Student: The target is adenylate kinase from a Chloroflexota bacterium: MNLLLFGPPGSGKGTQADFLTREYGIPQISTGDILRDDVKRGTELGLKAREFMNRGELVPDEVMVEMIRERITRPDCAGGFLLDGFPRTVPQAEALDGMLETIGQRIDRLLYLHVELEELVERLTGRWVCPRCARSYHMVNNRPQDDMKCNVDRTGLVHRDDDTEQTARRRAEVFYQRTYPILAFYRQRGISVEVDGQGSIAEVRERVKRALQGQTGEAA

The starting minibinder is: MTVESMKKLVLNSPDLTPEEKREFLQAASNRDPDRLAELVEKTGGYGDEADVMLVYIDQLEAEQ

In silico complex, binder last:
Amino acid sequence: MNLLLFGPPGSGKGTQADFLTREYGIPQISTGDILRDDVKRGTELGLKAREFMNRGELVPDEVMVEMIRERITRPDCAGGFLLDGFPRTVPQAEALDGMLETIGQRIDRLLYLHVELEELVERLTGRWVCPRCARSYHMVNNRPQDDMKCNVDRTGLVHRDDDTEQTARRRAEVFYQRTYPILAFYRQRGISVEVDGQGSIAEVRERVKRALQGQTGEAA
Amino acid sequence: MTVESMKKLVLNSPDLTPEEKREFLQAASNRDPDRLAELVEKTGGYGDEADVMLVYIDQLEAEQ
């Protein structure tokens, strides 16, 4: 099963990727990891990519797609893969689909985790600050030991203000603008599924499972 | 890869705000791989440039 997983930062995409890789016994693959590994190992494609990067240029799409081809033909991808962070443009989606066709494969589903903008902003602004000592905490990755109190001085934590919220809102909007053409591309192919990413991790997981069980190719 | 080539990459990004560009440029000038990694994560992996920046971060760590 060959999957694409899309969702803005804060959507819970990483948690659902972990679930999907375990549930289907498929590796999660990122273009960042592929590129770093090929450069480190000094592969022919890695050396070619490094020439572009040394000039401050992006790796051409055809080079990246060939690196993906090499990666997904390894034995651990025999049951499929979950590709994360690629494609990021319609030309990249076209190149990916064209390459997969040459090896008798296709993307089976694109899963899009949808979260309403206001909830997404609230999740991204999960940073809380001690107003006395300026230590910061996050509800996800740096929780205070005592309920909303600084670990050091027990001062009540405060939420970072307008700058943090404004930044989070802008990042979510940029993600939607960049991702919409890709979602439309795969929707036209009948493999796109939008999943409500709101609610508990378990609730979202069940929606993801149901979305993949409906293997008719009906798009939301 | 050089600081100058990474600055070119950052400045040409269509996905970064001017403020985000300033943060990346300062981290690159400081040769600070931990701050660069934090910025990549904070910006949600700002497009195709994020892959290149991860290679640069590995290079900086190897030089330490």
């Amino acid at each position: 099963m060959n999957l694409l997983l899309f969702g803005p930062p804060g959507s819970g995409k990483g948690t659902q990727a972990d679930f999907l890789t375990r549930e289907y016994g498929i590796p999660q693959i990122s273009t960042g990891d592929i590129l770093r590994d090929d450069v480190k190992r000094g592969t022919e494609l890695g050396l070619k990519a490094r020439e572009f990067m040394n000039r401050g240029e992006l790796v051409p799409d055809e080079v990246m797609v060939e690196m993906i081809r090499e990666r997904i033909t390894r034995p651990d991808c025999a049951g499929g893969f979950l590709l994360d962070g690629f494609p990021r443009t319609v030309p990249q989606a076209e190149a990916l689909d064209g390459m997969l066709e040459t090896i008798g494969q296709r993307i089976d589903r694109l899963l899009y985790l949808h979260v309403e903008l206001e909830e997404l902003v609230e999740r991204l602004t999960g940073r809380w600050v001690c107003p006395r000592c300026a230590r910061s905490y996050h509800m996800v990755n740096n929780r205070p030991q005592d309920d909303m109190k600084c670990n050091v001085d027990r001062t009540g934590l405060v939420h970072r203000d307008d700058d943090t919220e404004q930044t989070a809102r802008r990042r979510a909007e940029v993600f939607y603008q960049r991702t919409y053409p890709i979602l439309a591309f795969y929707r036209q192919r009948g493999i796109s599924v939008e999943v409500d990413g709101q609610g508990s991790i378990a609730e979202v997981r069940e929606r993801v499972k149901r979305a993949l069980q409906g293997q008719t190719g009906e798009a939301a | 890869m050089t600081v100058e080539s990474m600055k070119k990459l950052v400045l040409n990004s269509p996905d970064l705000t001017p403020e985000e560009k300033r943060e990346f440029l300062q981290a690159a000038s400081n040769r600070d791989p931990d701050r660069l990694a934090e910025l990549v994560e904070k910006t949600g992996g700002y497009g195709d440039e994020a892959d290149v920046m991860l290679v640069y971060i590995d290079q900086l760590e190897a030089e330490q």

Tutor: Every structure and change in binding here is computed, not measured.

Student: Would aspartate in place of the binder's Tyr46 strengthen its grip?

Tutor: No, the predicted grip is far weaker. Tyr46, in a loop, only grazes the target's Arg171, yet the variant has no reliable placement. So faint a contact doesn't explain the loss. The starting design remains our best so far, the incumbent.

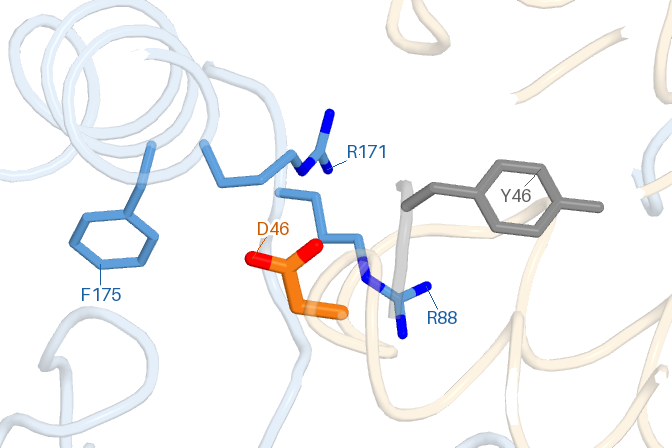
Aspartate in place of Tyr46, overlaid on the earlier pose near target Arg171, with the old side chain gray, the new orange and target residues blue. The close-ups each come from a single predicted structure, whose polar contacts are dashed; a bond that most other predictions lack is treated as absent in the text.

Student: Is asparagine in place of Lys8 an improvement?

Tutor: No, a predicted step backward. From helix 1, Lys8 hydrogen-bonds to the backbone of target Arg55 and rests against Gly56. Asparagine, probably too short, makes no lasting contact, and binder Asp15 loses its backbone hydrogen bond to target Arg171.

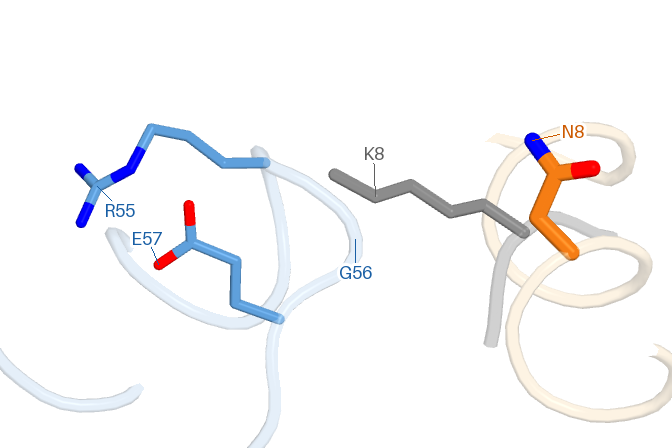
Asparagine in place of Lys8, with target Arg55, Gly56 and Glu57.

Student: How does serine in place of Val52 rate for affinity?

Tutor: Strongly negative, most likely. Val52, in helix 4, lies against target Met53, and with serine no convincing pose emerges. A small polar group presumably cannot replace that hydrophobic contact.

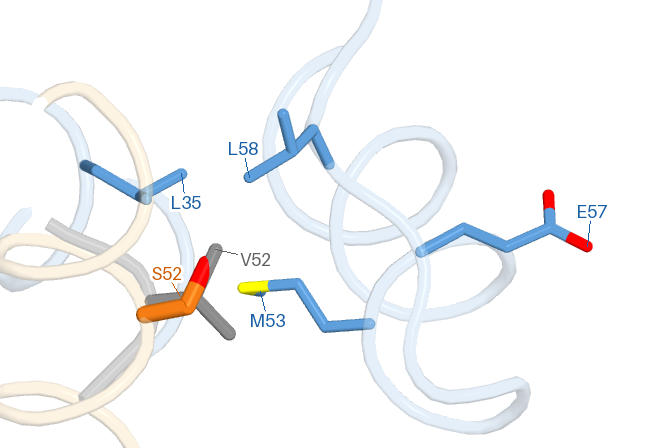
Serine in place of Val52, overlaid on the earlier pose near target Met53.

Student: Would isoleucine in place of Leu9, with glutamate in place of Asp51, tighten binding?

Tutor: No, predicted binding stays roughly where it was, so the incumbent stands. Position 9 moves from target Leu58 to Gly56 and Glu57. Glutamate keeps the aspartate's hydrogen bonds to target Thr31 and Gly32 and its salt bridge to Arg88, suggesting either acid fits.

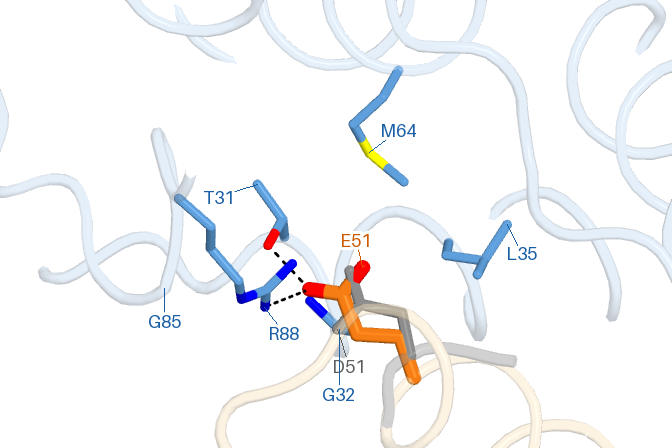
Glutamate in place of Asp51, with target Thr31, Gly32 and Arg88.

Student: Does methionine in place of Lys8, with lysine in place of Glu20, beat the incumbent?

Tutor: No, it is predicted to be much worse, with no dependable pose. Methionine lacks lysine's hydrogen-bonding tip, and Glu20, in helix 2, had a salt bridge to target Arg171, which lysine would repel. Either mutation could be responsible.

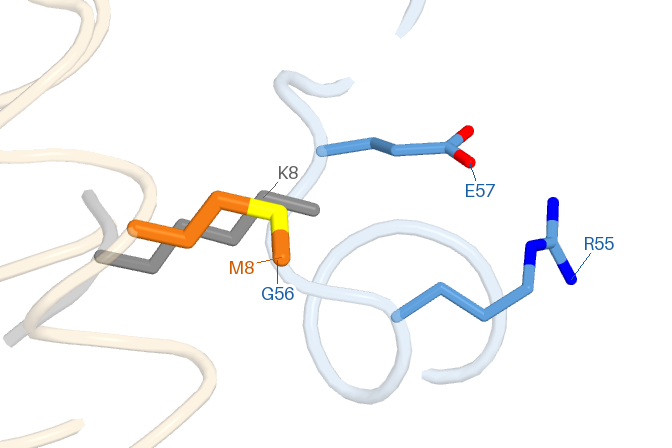
Methionine in place of Lys8, with target Arg55, Gly56 and Glu57.

Student: How would you rate lysine in place of Glu20 with tyrosine in place of Asp48?

Tutor: Very negative, by prediction. Lys20 pairs with target Asp161 instead of Arg171. Tyr48 lies against target Leu58 and Phe86, giving up the aspartate's bonds to Arg88 and Gln92. The binder shifts, and its Asp15 and Thr17 lose contacts with target Arg171 and Arg170. This step cannot separate the mutations' effects.

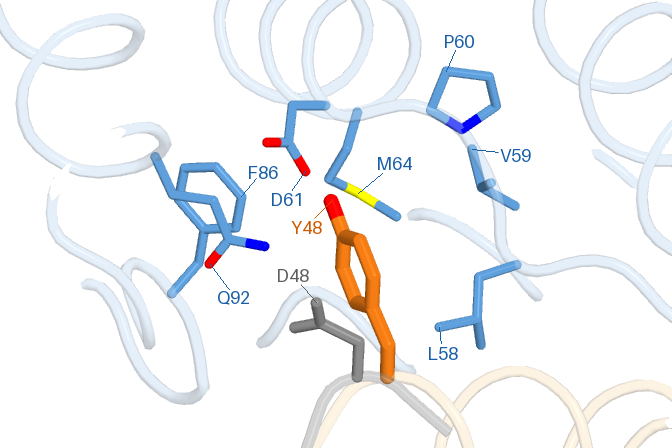
Tyrosine in place of Asp48, with target Leu58, Phe86 and Gln92.

Student: Would alanine in place of Thr17 and glutamine in place of Glu20 strengthen the hold?

Tutor: No, the modelled hold weakens sharply, and the placement is uncertain. Thr17 had leaned on target Arg170, and neutral glutamine cannot form the salt bridge to Arg171. Every variant lacking Glu20 fares badly, which suggests its charge matters, though each carries another mutation.

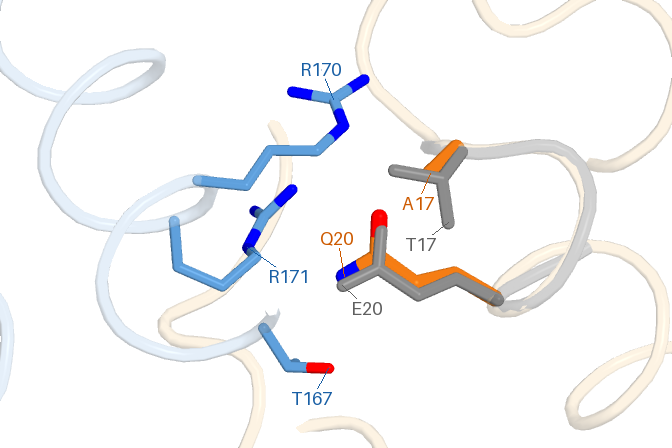
Alanine in place of Thr17 and glutamine in place of Glu20, overlaid on the earlier pose near target Arg170 and Arg171.

Student: Is aspartate in place of Val52, with methionine in place of Leu54, an advance?

Tutor: No, a large predicted setback, without a trustworthy pose. Leu54 had rested on target Arg36. Its replacement may matter, but a charge beside target Met53 is the likelier cause, given the serine result.

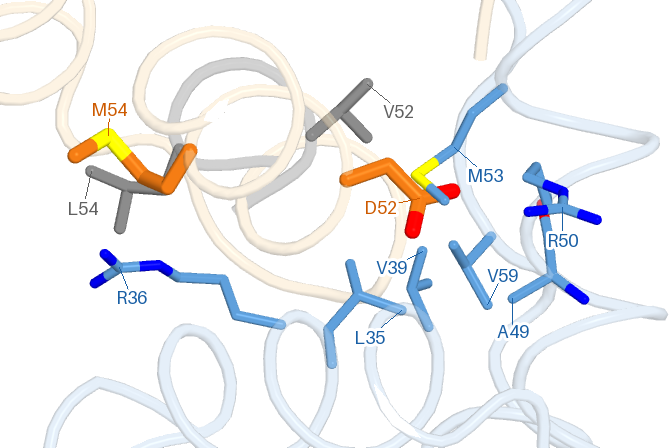
Aspartate in place of Val52 and methionine in place of Leu54, overlaid on the earlier pose near target Met53 and Arg36.

Student: Is methionine in place of Asp48 positive, negative or null?

Tutor: Positive, most likely, and it becomes the incumbent. Asp48, in helix 4, bonded to target Arg88 and Gln92 but sat close to the like-charged Asp61. Methionine nestles among target Leu58, Met64, Phe86, Arg88 and Gln92. Filling this partly greasy pocket and removing the repulsion apparently outweigh the lost salt bridge. Binder Tyr46 also meets target Arg178, while binder Thr43 loses a backbone hydrogen bond to Arg171.

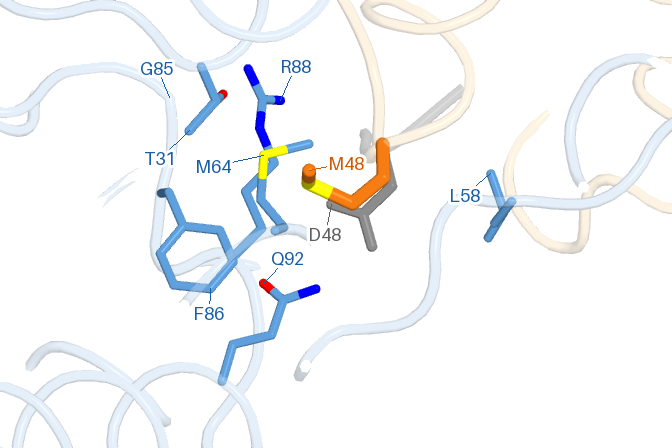
Methionine in place of Asp48, with target Leu58, Met64, Phe86, Arg88 and Gln92.

Student: With Met48 present, would serine in place of Val52 strengthen binding?

Tutor: No, predicted binding falls steeply. Serine loses target Met53, the binder shifts, and its Tyr46 leaves target Arg178. Valine's hydrophobic contact seems important in both backgrounds.

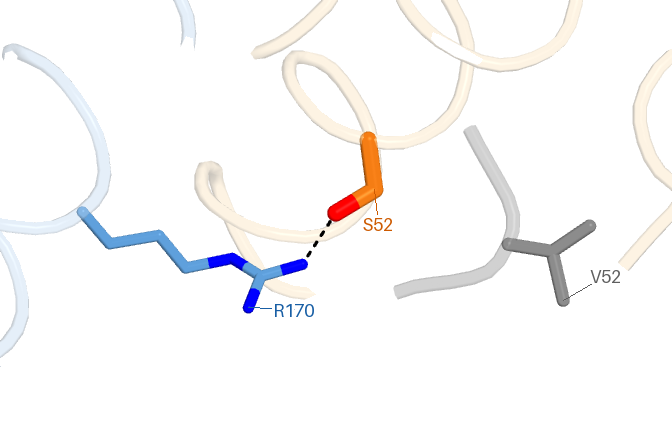
Serine in place of Val52, with the old binder overlaid on the new pose and target Arg170 drawn.

Student: Does histidine in place of Leu54, with alanine in place of Val55, improve matters?

Tutor: No, it is computed to be far worse. Histidine still lies against target Arg36. But Val55 fitted among target Leu35, Arg36, Val39 and Met53, whereas alanine merely brushes Arg36 and Met53. That lost packing is the probable cause, though it isn't tested alone.

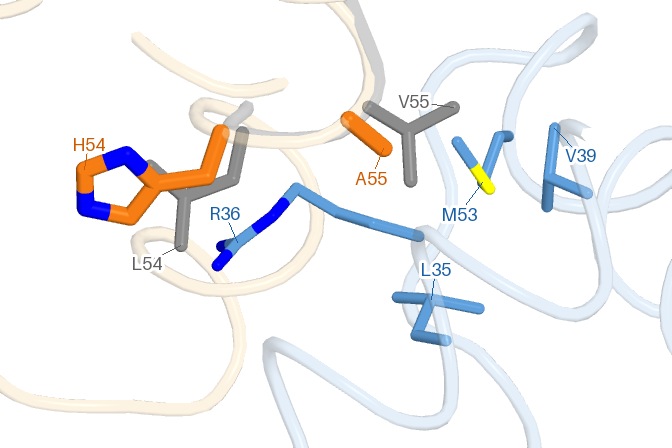
Histidine in place of Leu54 and alanine in place of Val55, with target Leu35, Arg36, Val39 and Met53.

Student: What is the verdict on methionine in place of Glu41 with aspartate in place of Glu49?

Tutor: Heavily negative, the predictions say. Glu41, in helix 3, only skimmed target Val140, and methionine finds no stable partner. The shorter Asp49 hardly reaches target Leu58, which glutamate lay against. These small changes don't account for so large a drop.

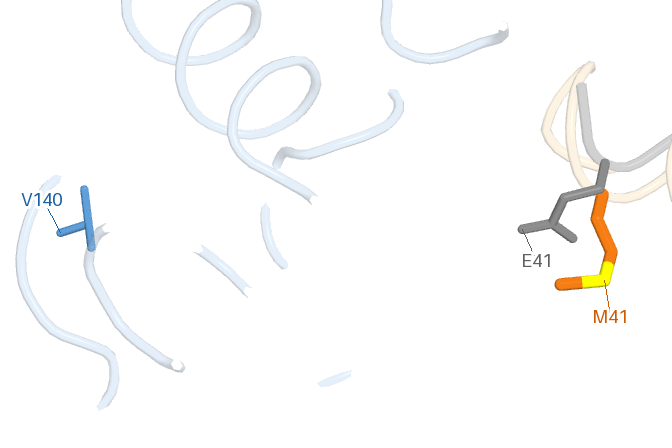
Methionine in place of Glu41, with target Val140.

Student: Would phenylalanine in place of Asp15 and arginine in place of Glu49 firm up the grip?

Tutor: No, the expected grip is much looser. Arg49 keeps target Leu58 and adds a hydrogen bond to Val59's backbone and a salt bridge to Asp61. Phe15 trades the salt bridge to target Arg178 for a backbone hydrogen bond, and binder Glu38 ends up near the like-charged target Asp162. These electrostatic costs may outweigh the gains.

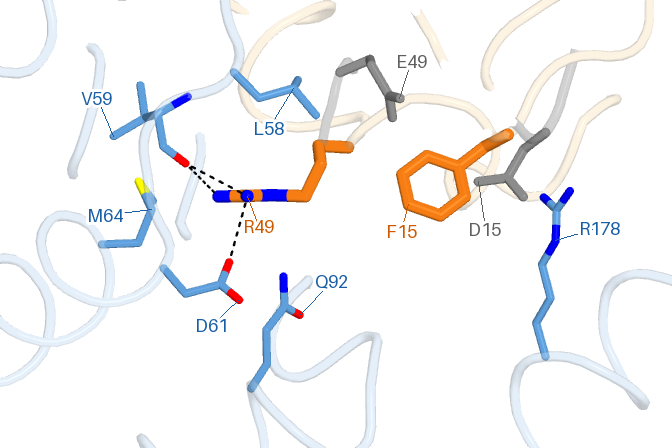
Phenylalanine in place of Asp15 and arginine in place of Glu49, with target Arg178, Leu58, Val59 and Asp61.

Student: Is aspartate in place of Tyr46, with tyrosine in place of Glu49, better than the incumbent?

Tutor: Yes, a predicted improvement, and both mutations carry forward. Tyr46 rested on target Arg178; Asp46 instead forms salt bridges with target Lys13 and Arg88, plus a backbone hydrogen bond to Arg88, despite the nearby Asp84. Tyr49 scarcely meets target Leu58. Binder helix 3 gains contacts with target Arg127, Val129 and Ala134.

Asp46 alone fared badly in the starting design, so context seems decisive. Perhaps removing Asp48 frees target Arg88 for another acid, but Tyr49 may contribute too.

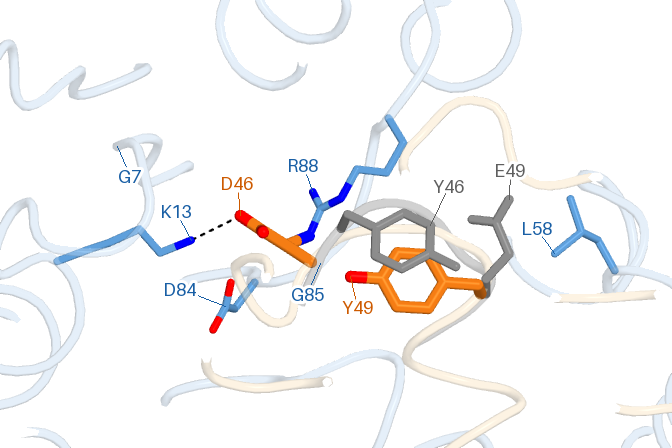
Aspartate in place of Tyr46 and tyrosine in place of Glu49, with the old binder overlaid on the new pose near target Lys13, Leu58, Asp84 and Arg88.

Student: How does proline in place of Glu41 rate?

Tutor: Strongly negative, most likely. Glu41 now touches target Ala134, and proline loses that contact. Binder Met1, Lys8 and Asp15 also lose interactions, with target Asn54, Glu57 and Arg171 respectively. Proline lacks a backbone amide hydrogen and may distort helix 3.

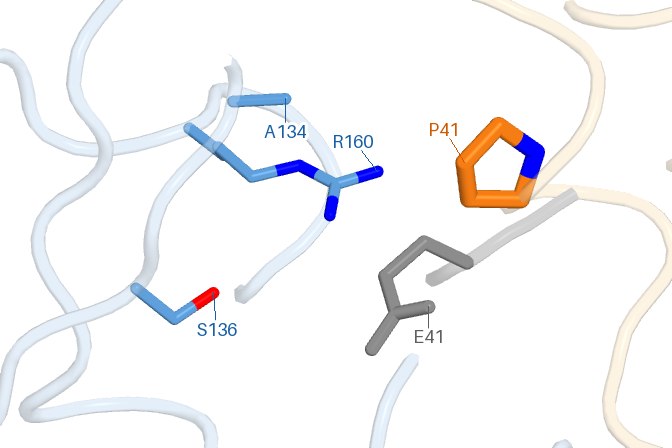
Proline in place of Glu41, with target Ala134, Ser136 and Arg160.

Student: Would proline in place of Glu41, with phenylalanine in place of Asp51, strengthen binding?

Tutor: No, modelled binding is far weaker. Proline again loses target Ala134. Phe51 sits against target Thr31, Gly32 and Gly85 without the aspartate's hydrogen bonds. Since proline alone does badly, phenylalanine's share is unclear.

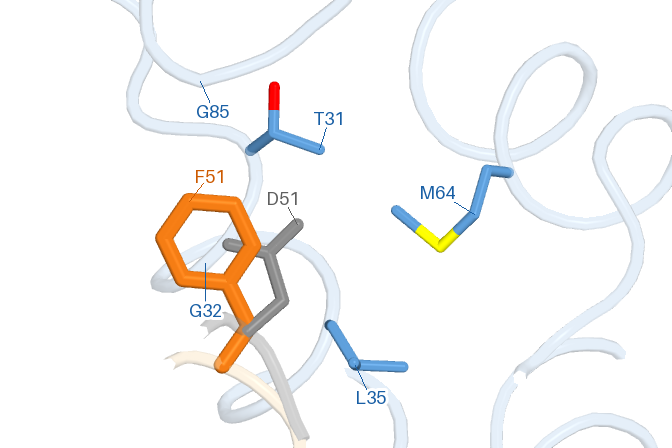
Phenylalanine in place of Asp51, with target Thr31, Gly32 and Gly85.

Student: Which design is best overall?

Tutor: The one with Asp46, Met48 and Tyr49, predicted to bind far better than the start, with a confidently modelled interface: MTVESMKKLVLNSPDLTPEEKREFLQAASNRDPDRLAELVEKTGGDGMYADVMLVYIDQLEAEQ

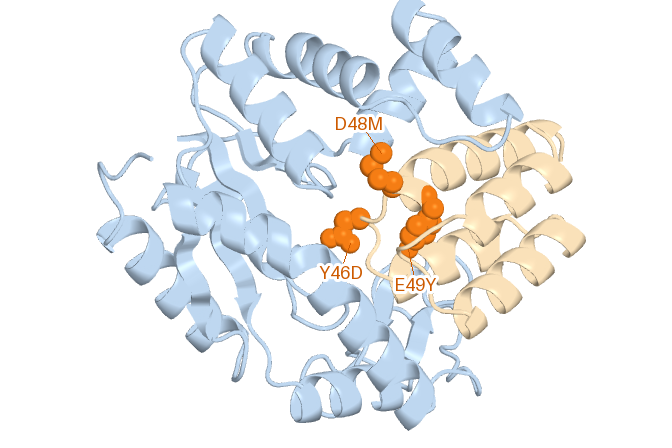
The final complex, with the target pale blue, the binder pale orange and side chains that differ from the start as orange spheres.

Student: What does this target want from a binder?

Tutor: The predictions favor hydrophobic side chains along binder helix 4: methionine at 48 by target Leu58, valine at 52 against Met53, and valine at 55 among Leu35, Val39 and Met53.

They also favor acids facing the target's basic residues: binder Asp15 at Arg178, Glu20 at Arg171 and, alongside Met48 and Tyr49, Asp46 at Lys13 and Arg88. Either acid appears to suit position 51, hydrogen-bonding to target Thr31 and Gly32, and lysine at 8 reaches the backbone of target Arg55. Much of this evidence comes from paired mutations, so individual contributions remain tentative.

They disfavor polar residues at 52, shortening Lys8, proline at 41 and, less certainly, shrinking Val55 or removing the charge from Asp15 or Glu20.